User: The target is a bacterial RadC-like JAB domain-containing protein.

Target sequence: MPSLLGWRNDKIVRLDKFHPNLLNEATRIMNQSWETLVVFAPNFEIWNTKEGTKDEIHLSVKERHQLRDQYILHNHPIPGPFSPKDISICVTYGIARAYLIEPNGMLSVMERPTKGWPQQLMFLSEELLTDLYMLAMSGDLEGYDLQLERIAYEFKIEYWKVKIQ

Starting minibinder: NEFFNRMFLVIANVLIQAGNYKLARKVKELFDRVAEENDSDEDLVEFLLGDDLLDSIKEIFKDSDDKALYEEVLEAIEYDREEYRRENQ

A model of the two together, with the target as the first chain:
Amino acid sequence: MPSLLGWRNDKIVRLDKFHPNLLNEATRIMNQSWETLVVFAPNFEIWNTKEGTKDEIHLSVKERHQLRDQYILHNHPIPGPFSPKDISICVTYGIARAYLIEPNGMLSVMERPTKGWPQQLMFLSEELLTDLYMLAMSGDLEGYDLQLERIAYEFKIEYWKVKIQ
Amino acid sequence: NEFFNRMFLVIANVLIQAGNYKLARKVKELFDRVAEENDSDEDLVEFLLGDDLLDSIKEIFKDSDDKALYEEVLEAIEYDREEYRRENQ
């Protein structure tokens, strides 16, 4: 039985406020050695599930367009925050909320701002995009995540994490 | 122009998902140039629906051996063209 309490930025968070479909799916996929994508309607009804490889999930052009206004959840078999590819698909197709579950039980959340994703996140400036890309390519995941938090603050993107285990 | 921006984002996303940031940057440069050279929504839509977009994409890929990626970009373009046509019948 999953815990009813979690931890977010050194604060106790009640996990019973999260929809049970979300927590059940996150728990189901968190320790998989391959990536799974779960697509929810905003009421957390699951309407698509895609299995991928250890580091890739393929979506057709039509499937990508169907993500508009939906919630998504996927896992990273190798721990790491939202990638530039994860951010790109959110911005491009207008995903309303993205969840990421890692093997350590960390659930990361990115929510679309009321005014929509800032398109600049793809190419805000060559310098900013280059910094995120270089941090990701060098494997400096802590530096990458700190820069992502700074960008989320600057663009008023709701970005938060909670440990569900 | 919503259609112009959407087409740019979709093409760039295909290239970013493939890890080809160099080609994605060339697409950004193309769309920035087209936006600068055209003052009307009608001219932008003509570019998006016409051969000029396809010719420009072909030129961007001229030195690439990745035929599958090129075809994926073309598929994404056609899908968004079809969406636009359906919305504006």

Expert: All structures and binding effects discussed here are computed, not measured.

User: The first trial changes the binder's valine 14 to isoleucine, arginine 25 to histidine and glutamate 72 to lysine. How does binding look?

Expert: Poor; predicted binding deteriorates sharply. Arg25 and Glu72 lose their salt bridges to the target's Glu126 and Arg64, while position 14 still only grazes Arg64. Lost charge pairing is the likely cause, though no change is tested alone. The starting design remains the baseline.

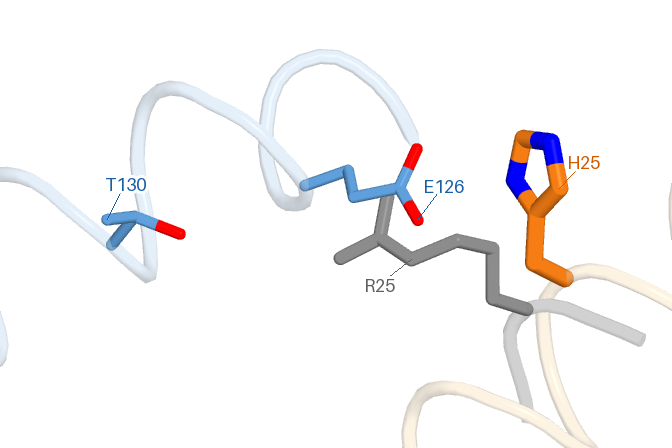
Arginine 25 to histidine near target Glu126 and Thr130, with the old side chain gray, the new one orange and target residues blue. Dashes in these pictures mark polar contacts in a single prediction; the text counts only contacts that most of the models share.

User: Claim: the tyrosine 21 to valine variant and the baseline should bind about equally. True or false?

Expert: False; the variant is predicted to bind worse. In binder helix 2, tyrosine brushes the target's Pro84, and valine brushes its Tyr133 instead. Such faint contacts don't explain the decline.

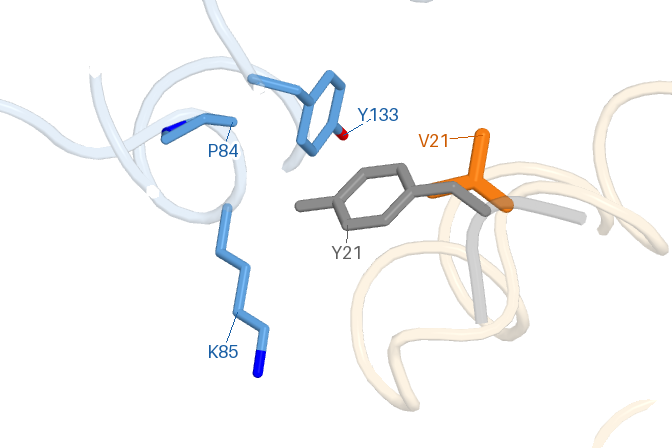
Tyrosine 21 to valine near target Pro84, Lys85 and Tyr133.

User: Is a variant with asparagine 5 to aspartate, phenylalanine 8 to tyrosine and lysine 28 to glycine predicted to bind better?

Expert: No, predicted comparable, so the baseline stays. Asp5 sits closer against the target's Gln119, Tyr8 keeps an aromatic ring on its Phe123, and Gly28 gives up lysine's contact with Phe123. Small gains and losses may cancel.

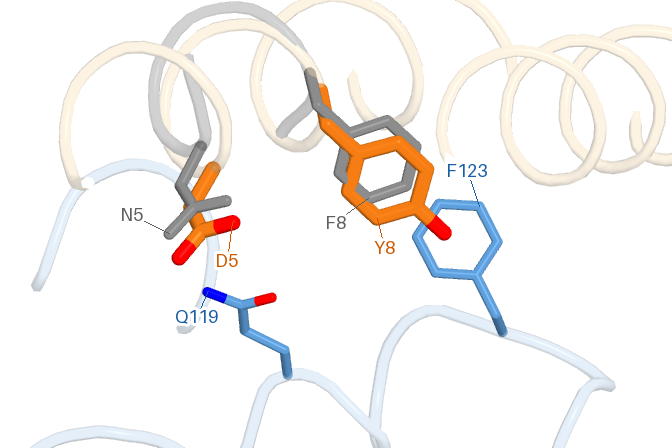
Phenylalanine 8 to tyrosine and asparagine 5 to aspartate beside target Phe123 and Gln119.

User: How does glutamate 75 to aspartate look?

Expert: Unfavorable; modelled binding weakens. In binder helix 5, Glu75 rests against the target's Val61, whereas aspartate, equally charged but a carbon shorter, makes no lasting contact. The binder's Asp80 also loses its hydrogen bond to target His65. Reach seems to matter here.

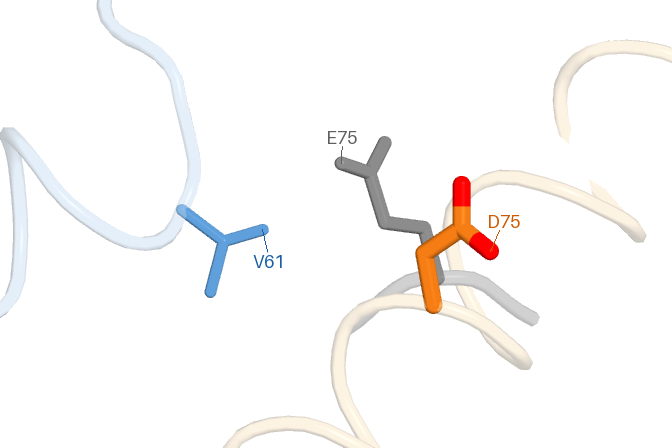
Glutamate 75 to aspartate beside target Val61.

User: Claim: asparagine 13 to isoleucine leaves binding about the same. True or false?

Expert: False; predicted binding is far worse. Asn13, in binder helix 1, hydrogen-bonds to the target's Ser88 and lies against Thr92. The variant has no reliable placement on the target, plausibly because isoleucine's branched hydrocarbon cannot supply that bond.

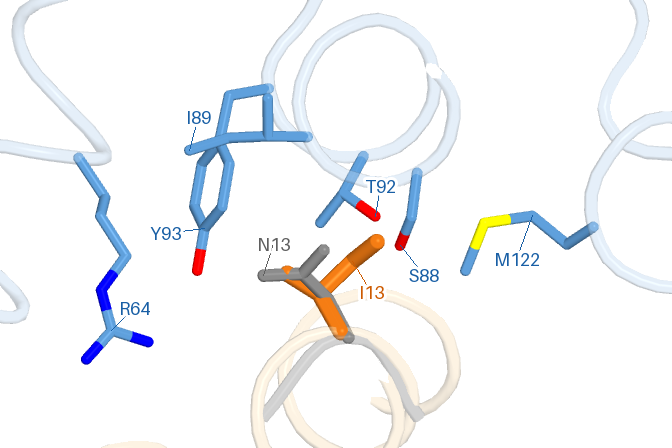
Asparagine 13 to isoleucine, overlaid on the earlier pose, near target Ser88, Ile89 and Thr92.

User: Is leucine 9 to lysine, with valine 14 to glutamine and tyrosine 79 to threonine, predicted to bind better?

Expert: No, predicted far worse, with no dependable bound arrangement. Leu9 normally nestles among the target's Thr92, Gln119 and Met122, and Tyr79 covers its Val61, Lys62 and His65. Adding charge at one patch and removing a ring at the other could both hurt, but the three changes can't be separated.

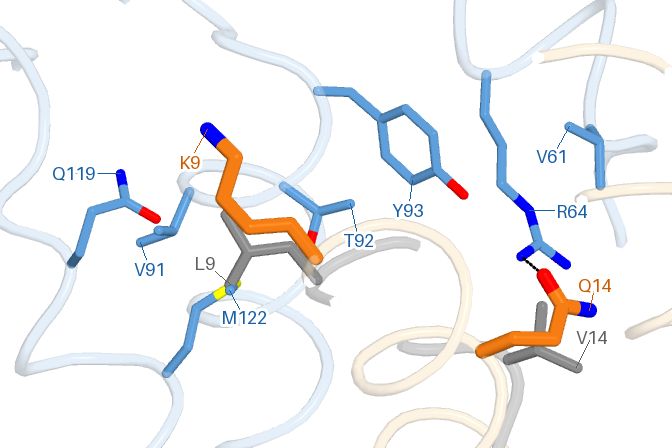
Leucine 9 to lysine and valine 14 to glutamine near target Arg64, Thr92, Gln119 and Met122.

User: How does leucine 9 to isoleucine look by itself?

Expert: Poor; computed binding falls steeply. Besides its side-chain packing, Leu9 hydrogen-bonds through its backbone to the target's Thr92, and the variant finds no convincing position. Isoleucine is equally greasy but branches nearer the backbone, so shape probably matters here.

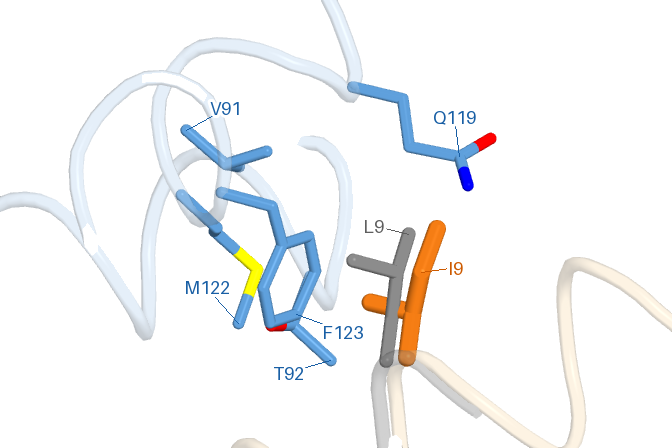
Leucine 9 to isoleucine near target Thr92, Gln119 and Met122.

User: Claim: the asparagine 13 to aspartate variant binds about as well as the baseline. True or false?

Expert: False; it is predicted to bind better and becomes the baseline. Asp13 keeps the hydrogen bond to the target's Ser88 and the contact with Thr92, and now also presses against Ser88. A similarly sized carboxylate may be the better partner for serine's hydroxyl.

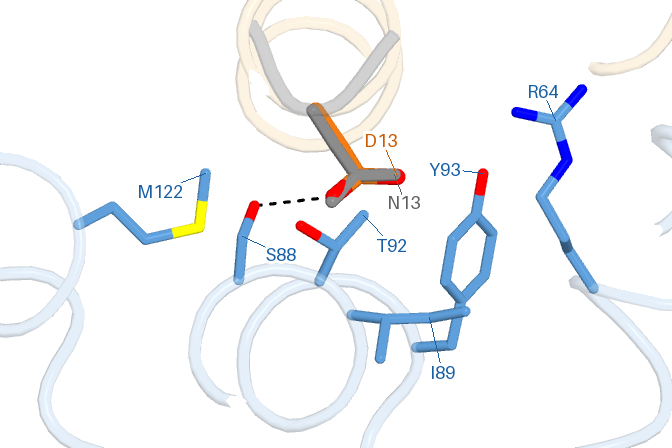
Asparagine 13 to aspartate near target Arg64, Ser88 and Thr92.

User: Is the asparagine 5 to alanine variant predicted to be the better binder?

Expert: No, predicted far worse. In this baseline, Asn5 hydrogen-bonds to the target's Gln119, which alanine cannot do, and the variant's placement becomes uncertain. A polar residue may suit this spot, though that bond alone hardly explains so large a drop.

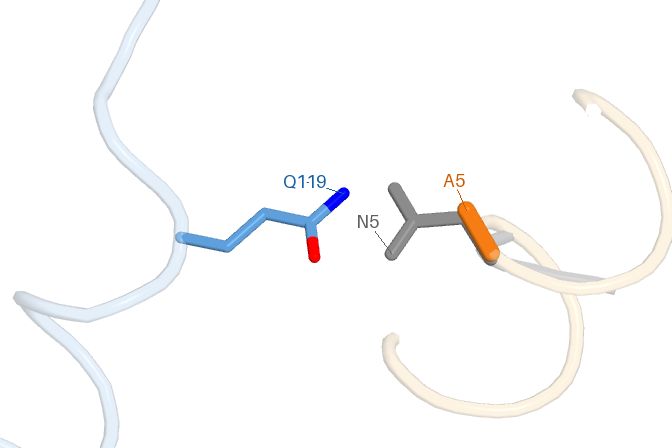
Asparagine 5 to alanine beside target Gln119.

User: How does tyrosine 79 to methionine look?

Expert: Poor; expected binding drops greatly. Tyrosine lies across the target's Val61, Lys62 and His65, while the methionine variant yields no trustworthy complex. A flexible chain probably cannot replace the broad, rigid ring.

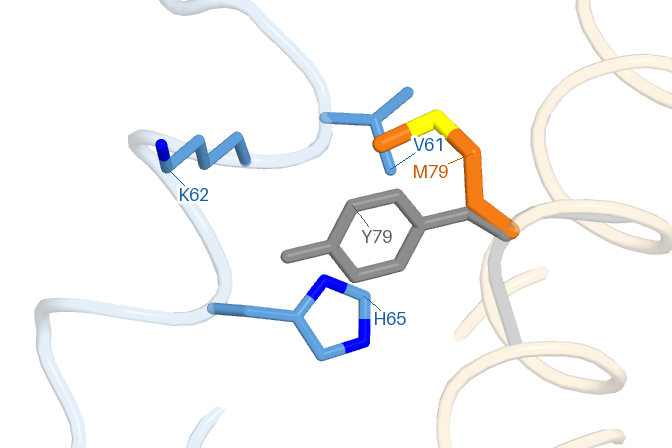
Tyrosine 79 to methionine, overlaid on the earlier pose, near target Val61, Lys62 and His65.

User: Claim: arginine 6 to glutamine, lysine 67 to proline and aspartate 80 to glutamate together leave binding about the same. True or false?

Expert: False; predicted binding improves, and all three enter the baseline. Arg6 only skims the target's like-charged Arg68, whereas neutral Gln6 hydrogen-bonds to the backbone of its Thr92. Glu80 keeps the bond to target His65, and position 67 stays off the interface. The binder's Asn5 loses its bond to Gln119, so that bond seems dispensable. Gln6 may drive the gain, but it isn't tested alone.

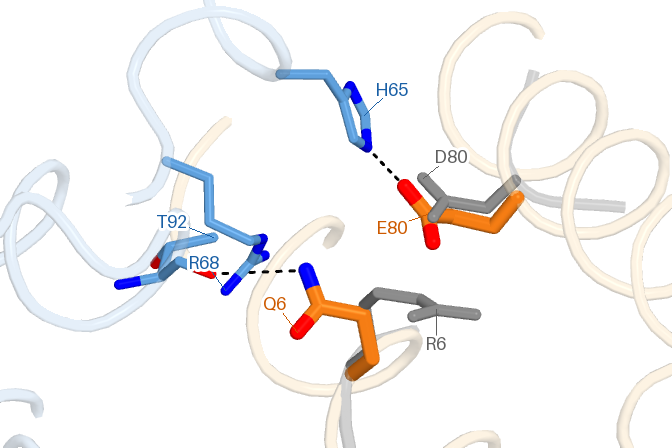
Arginine 6 to glutamine and aspartate 80 to glutamate near target His65, Arg68 and Thr92.

User: Is alanine 24 to leucine, with lysine 26 to glutamate and aspartate 52 to glutamate, predicted to bind better?

Expert: No, predicted comparable, and the baseline stands. Ala24 touches the target's Phe123, while the bulkier leucine just brushes its Glu126. Positions 26 and 52 make no persistent contact before or after, which may explain their tolerance.

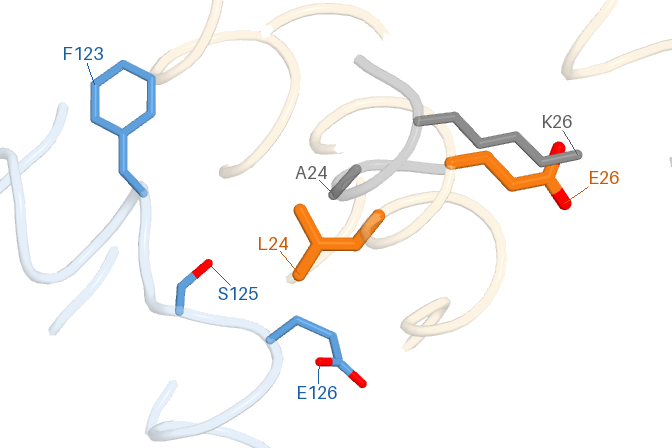
Alanine 24 to leucine and lysine 26 to glutamate near target Phe123, Ser125 and Glu126.

User: How does tyrosine 79 to asparagine look?

Expert: Poor; predicted binding is much weaker. Asn79 still meets the target's Val61 but loses Lys62 and His65, and a new contact between binder Gln17 and target Ile89 doesn't compensate. The small amide apparently covers too little of this patch.

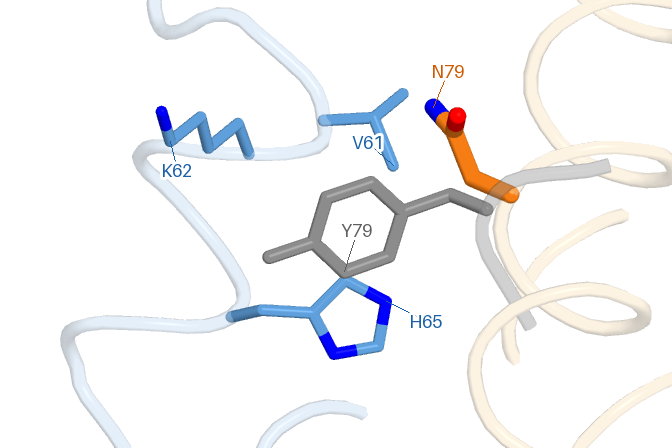
Tyrosine 79 to asparagine near target Val61, Lys62 and His65.

User: Claim: a variant with leucine 9 to serine, arginine 25 to histidine and glutamate 80 to serine binds about as well as the baseline. True or false?

Expert: False; it is predicted to bind far worse. Ser9 retains its contacts with the target's Thr92 and Met122 and hydrogen-bonds to Gln119, but offers little nonpolar surface. His25 trades a salt bridge with target Glu126 for a hydrogen bond and loses a bond to the Leu124 backbone. Ser80 no longer bonds to target His65, and binder Val10 leaves target Tyr93. Any of these losses could contribute.

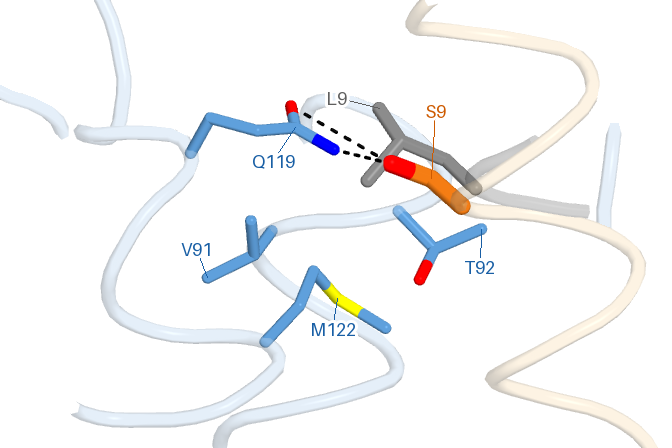
Leucine 9 to serine near target Thr92, Gln119 and Met122.

User: Is the glutamate 83 to leucine variant predicted to be the better binder?

Expert: Yes, predicted better, and it becomes the baseline. Glu83 has no stable contact, but leucine settles against the target's His65. A nonpolar side chain on that ring plausibly extends the patch held by the binder's Tyr79 and Glu80.

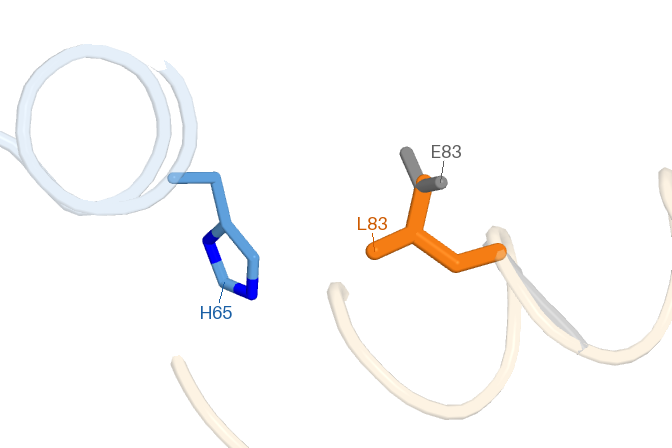
Glutamate 83 to leucine beside target His65.

User: How does aspartate 13 to tyrosine look, alongside glutamine 17 to histidine and tyrosine 79 to phenylalanine?

Expert: Poor; modelled binding declines sharply. Tyr13 reaches the target's Arg64 and Tyr93 but forfeits aspartate's hydrogen bonds to Ser88 and the Ile89 backbone. His17 stays against target Lys85 without glutamine's hydrogen bonds, and binder Ile16 shifts from Lys85 and Ser88 to Met122. Gln6 gains a bond to target Arg68, and Phe79 keeps tyrosine's contacts. The lost polar anchoring is the likeliest cause, though the changes are confounded.

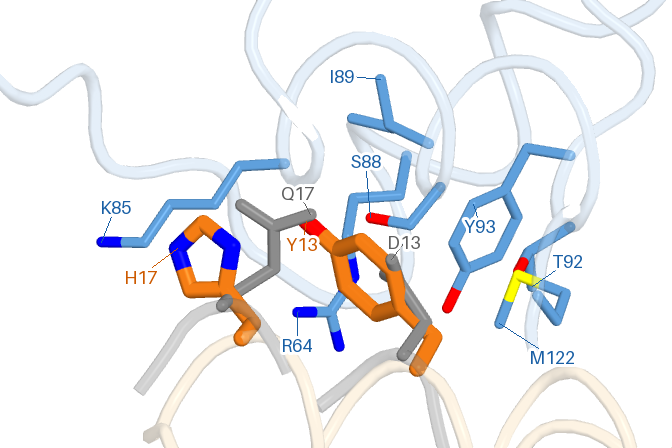
Aspartate 13 to tyrosine and glutamine 17 to histidine near target Lys85, Ser88, Ile89 and Tyr93.

User: Claim: glutamine 6 to arginine, aspartate 13 to asparagine and serine 64 to aspartate together leave binding about the same. True or false?

Expert: False; predicted binding is worse. The two reversions remove hydrogen bonds to the target's backbone at Thr92 and Ile89, while binder position 64, in a loop, stays clear of the target. The binder's Tyr21 and Arg25 also lose their packing and salt bridge, respectively, with target Glu126. This fits the earlier gains without singling out one change.

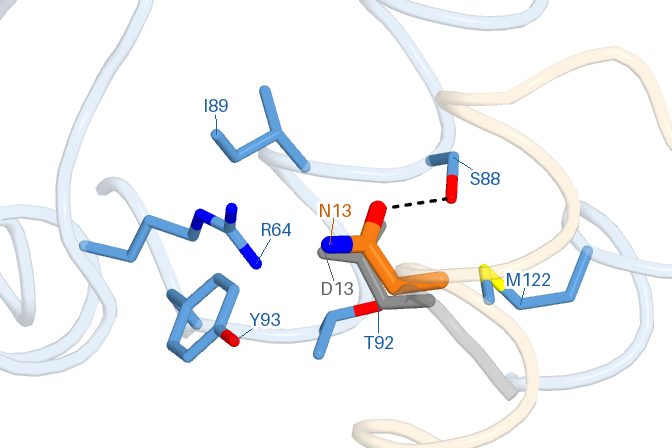
Aspartate 13 to asparagine near target Ser88, Ile89 and Thr92.

User: Which design is best overall?

Expert: The baseline carrying arginine 6 to glutamine, asparagine 13 to aspartate, lysine 67 to proline, aspartate 80 to glutamate and glutamate 83 to leucine. It is predicted to bind far better than the start, with a confidently modelled interface.

Its sequence: NEFFNQMFLVIADVLIQAGNYKLARKVKELFDRVAEENDSDEDLVEFLLGDDLLDSIKEIFKDSDDPALYEEVLEAIEYERELYRRENQ

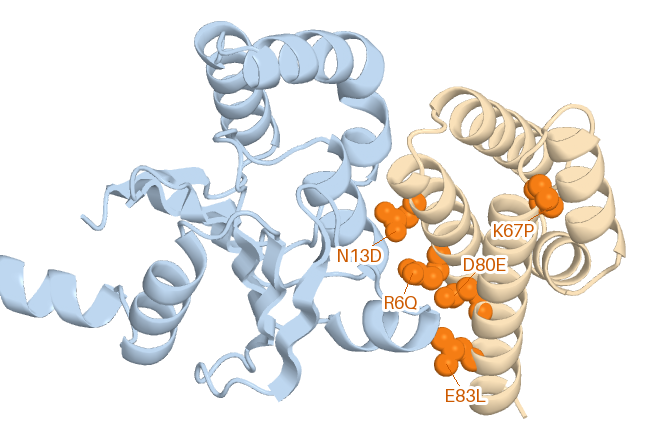
The final complex, with the target pale blue, the binder pale orange and side chains differing from the start as orange spheres.

User: What does this target want from a binder?

Expert: In binder helix 1, the predictions favor leucine at 9 against the target's Thr92, Gln119 and Met122, and a small hydrogen-bond acceptor at 13, preferably aspartate, facing Ser88. Glutamines at 6 and 17 bond to the target's backbone, though their support comes from combined changes. The target's Phe123 is covered by binder Phe8, Ala12, Ala24 and Lys28.

In helix 5, they favor the ring of Tyr79 across the target's Val61, Lys62 and His65, nonpolar Leu83 and hydrogen-bonding Glu80 at His65, and glutamate's length at 75. Binder Arg25 and Glu72 supply opposite charges to the target's Glu126 and Arg64.

They argue against breaking those salt bridges, reshaping Leu9, putting branched or bulky hydrophobic residues at 13, removing the ring at 79, or shrinking Asn5, Tyr21 or Glu75.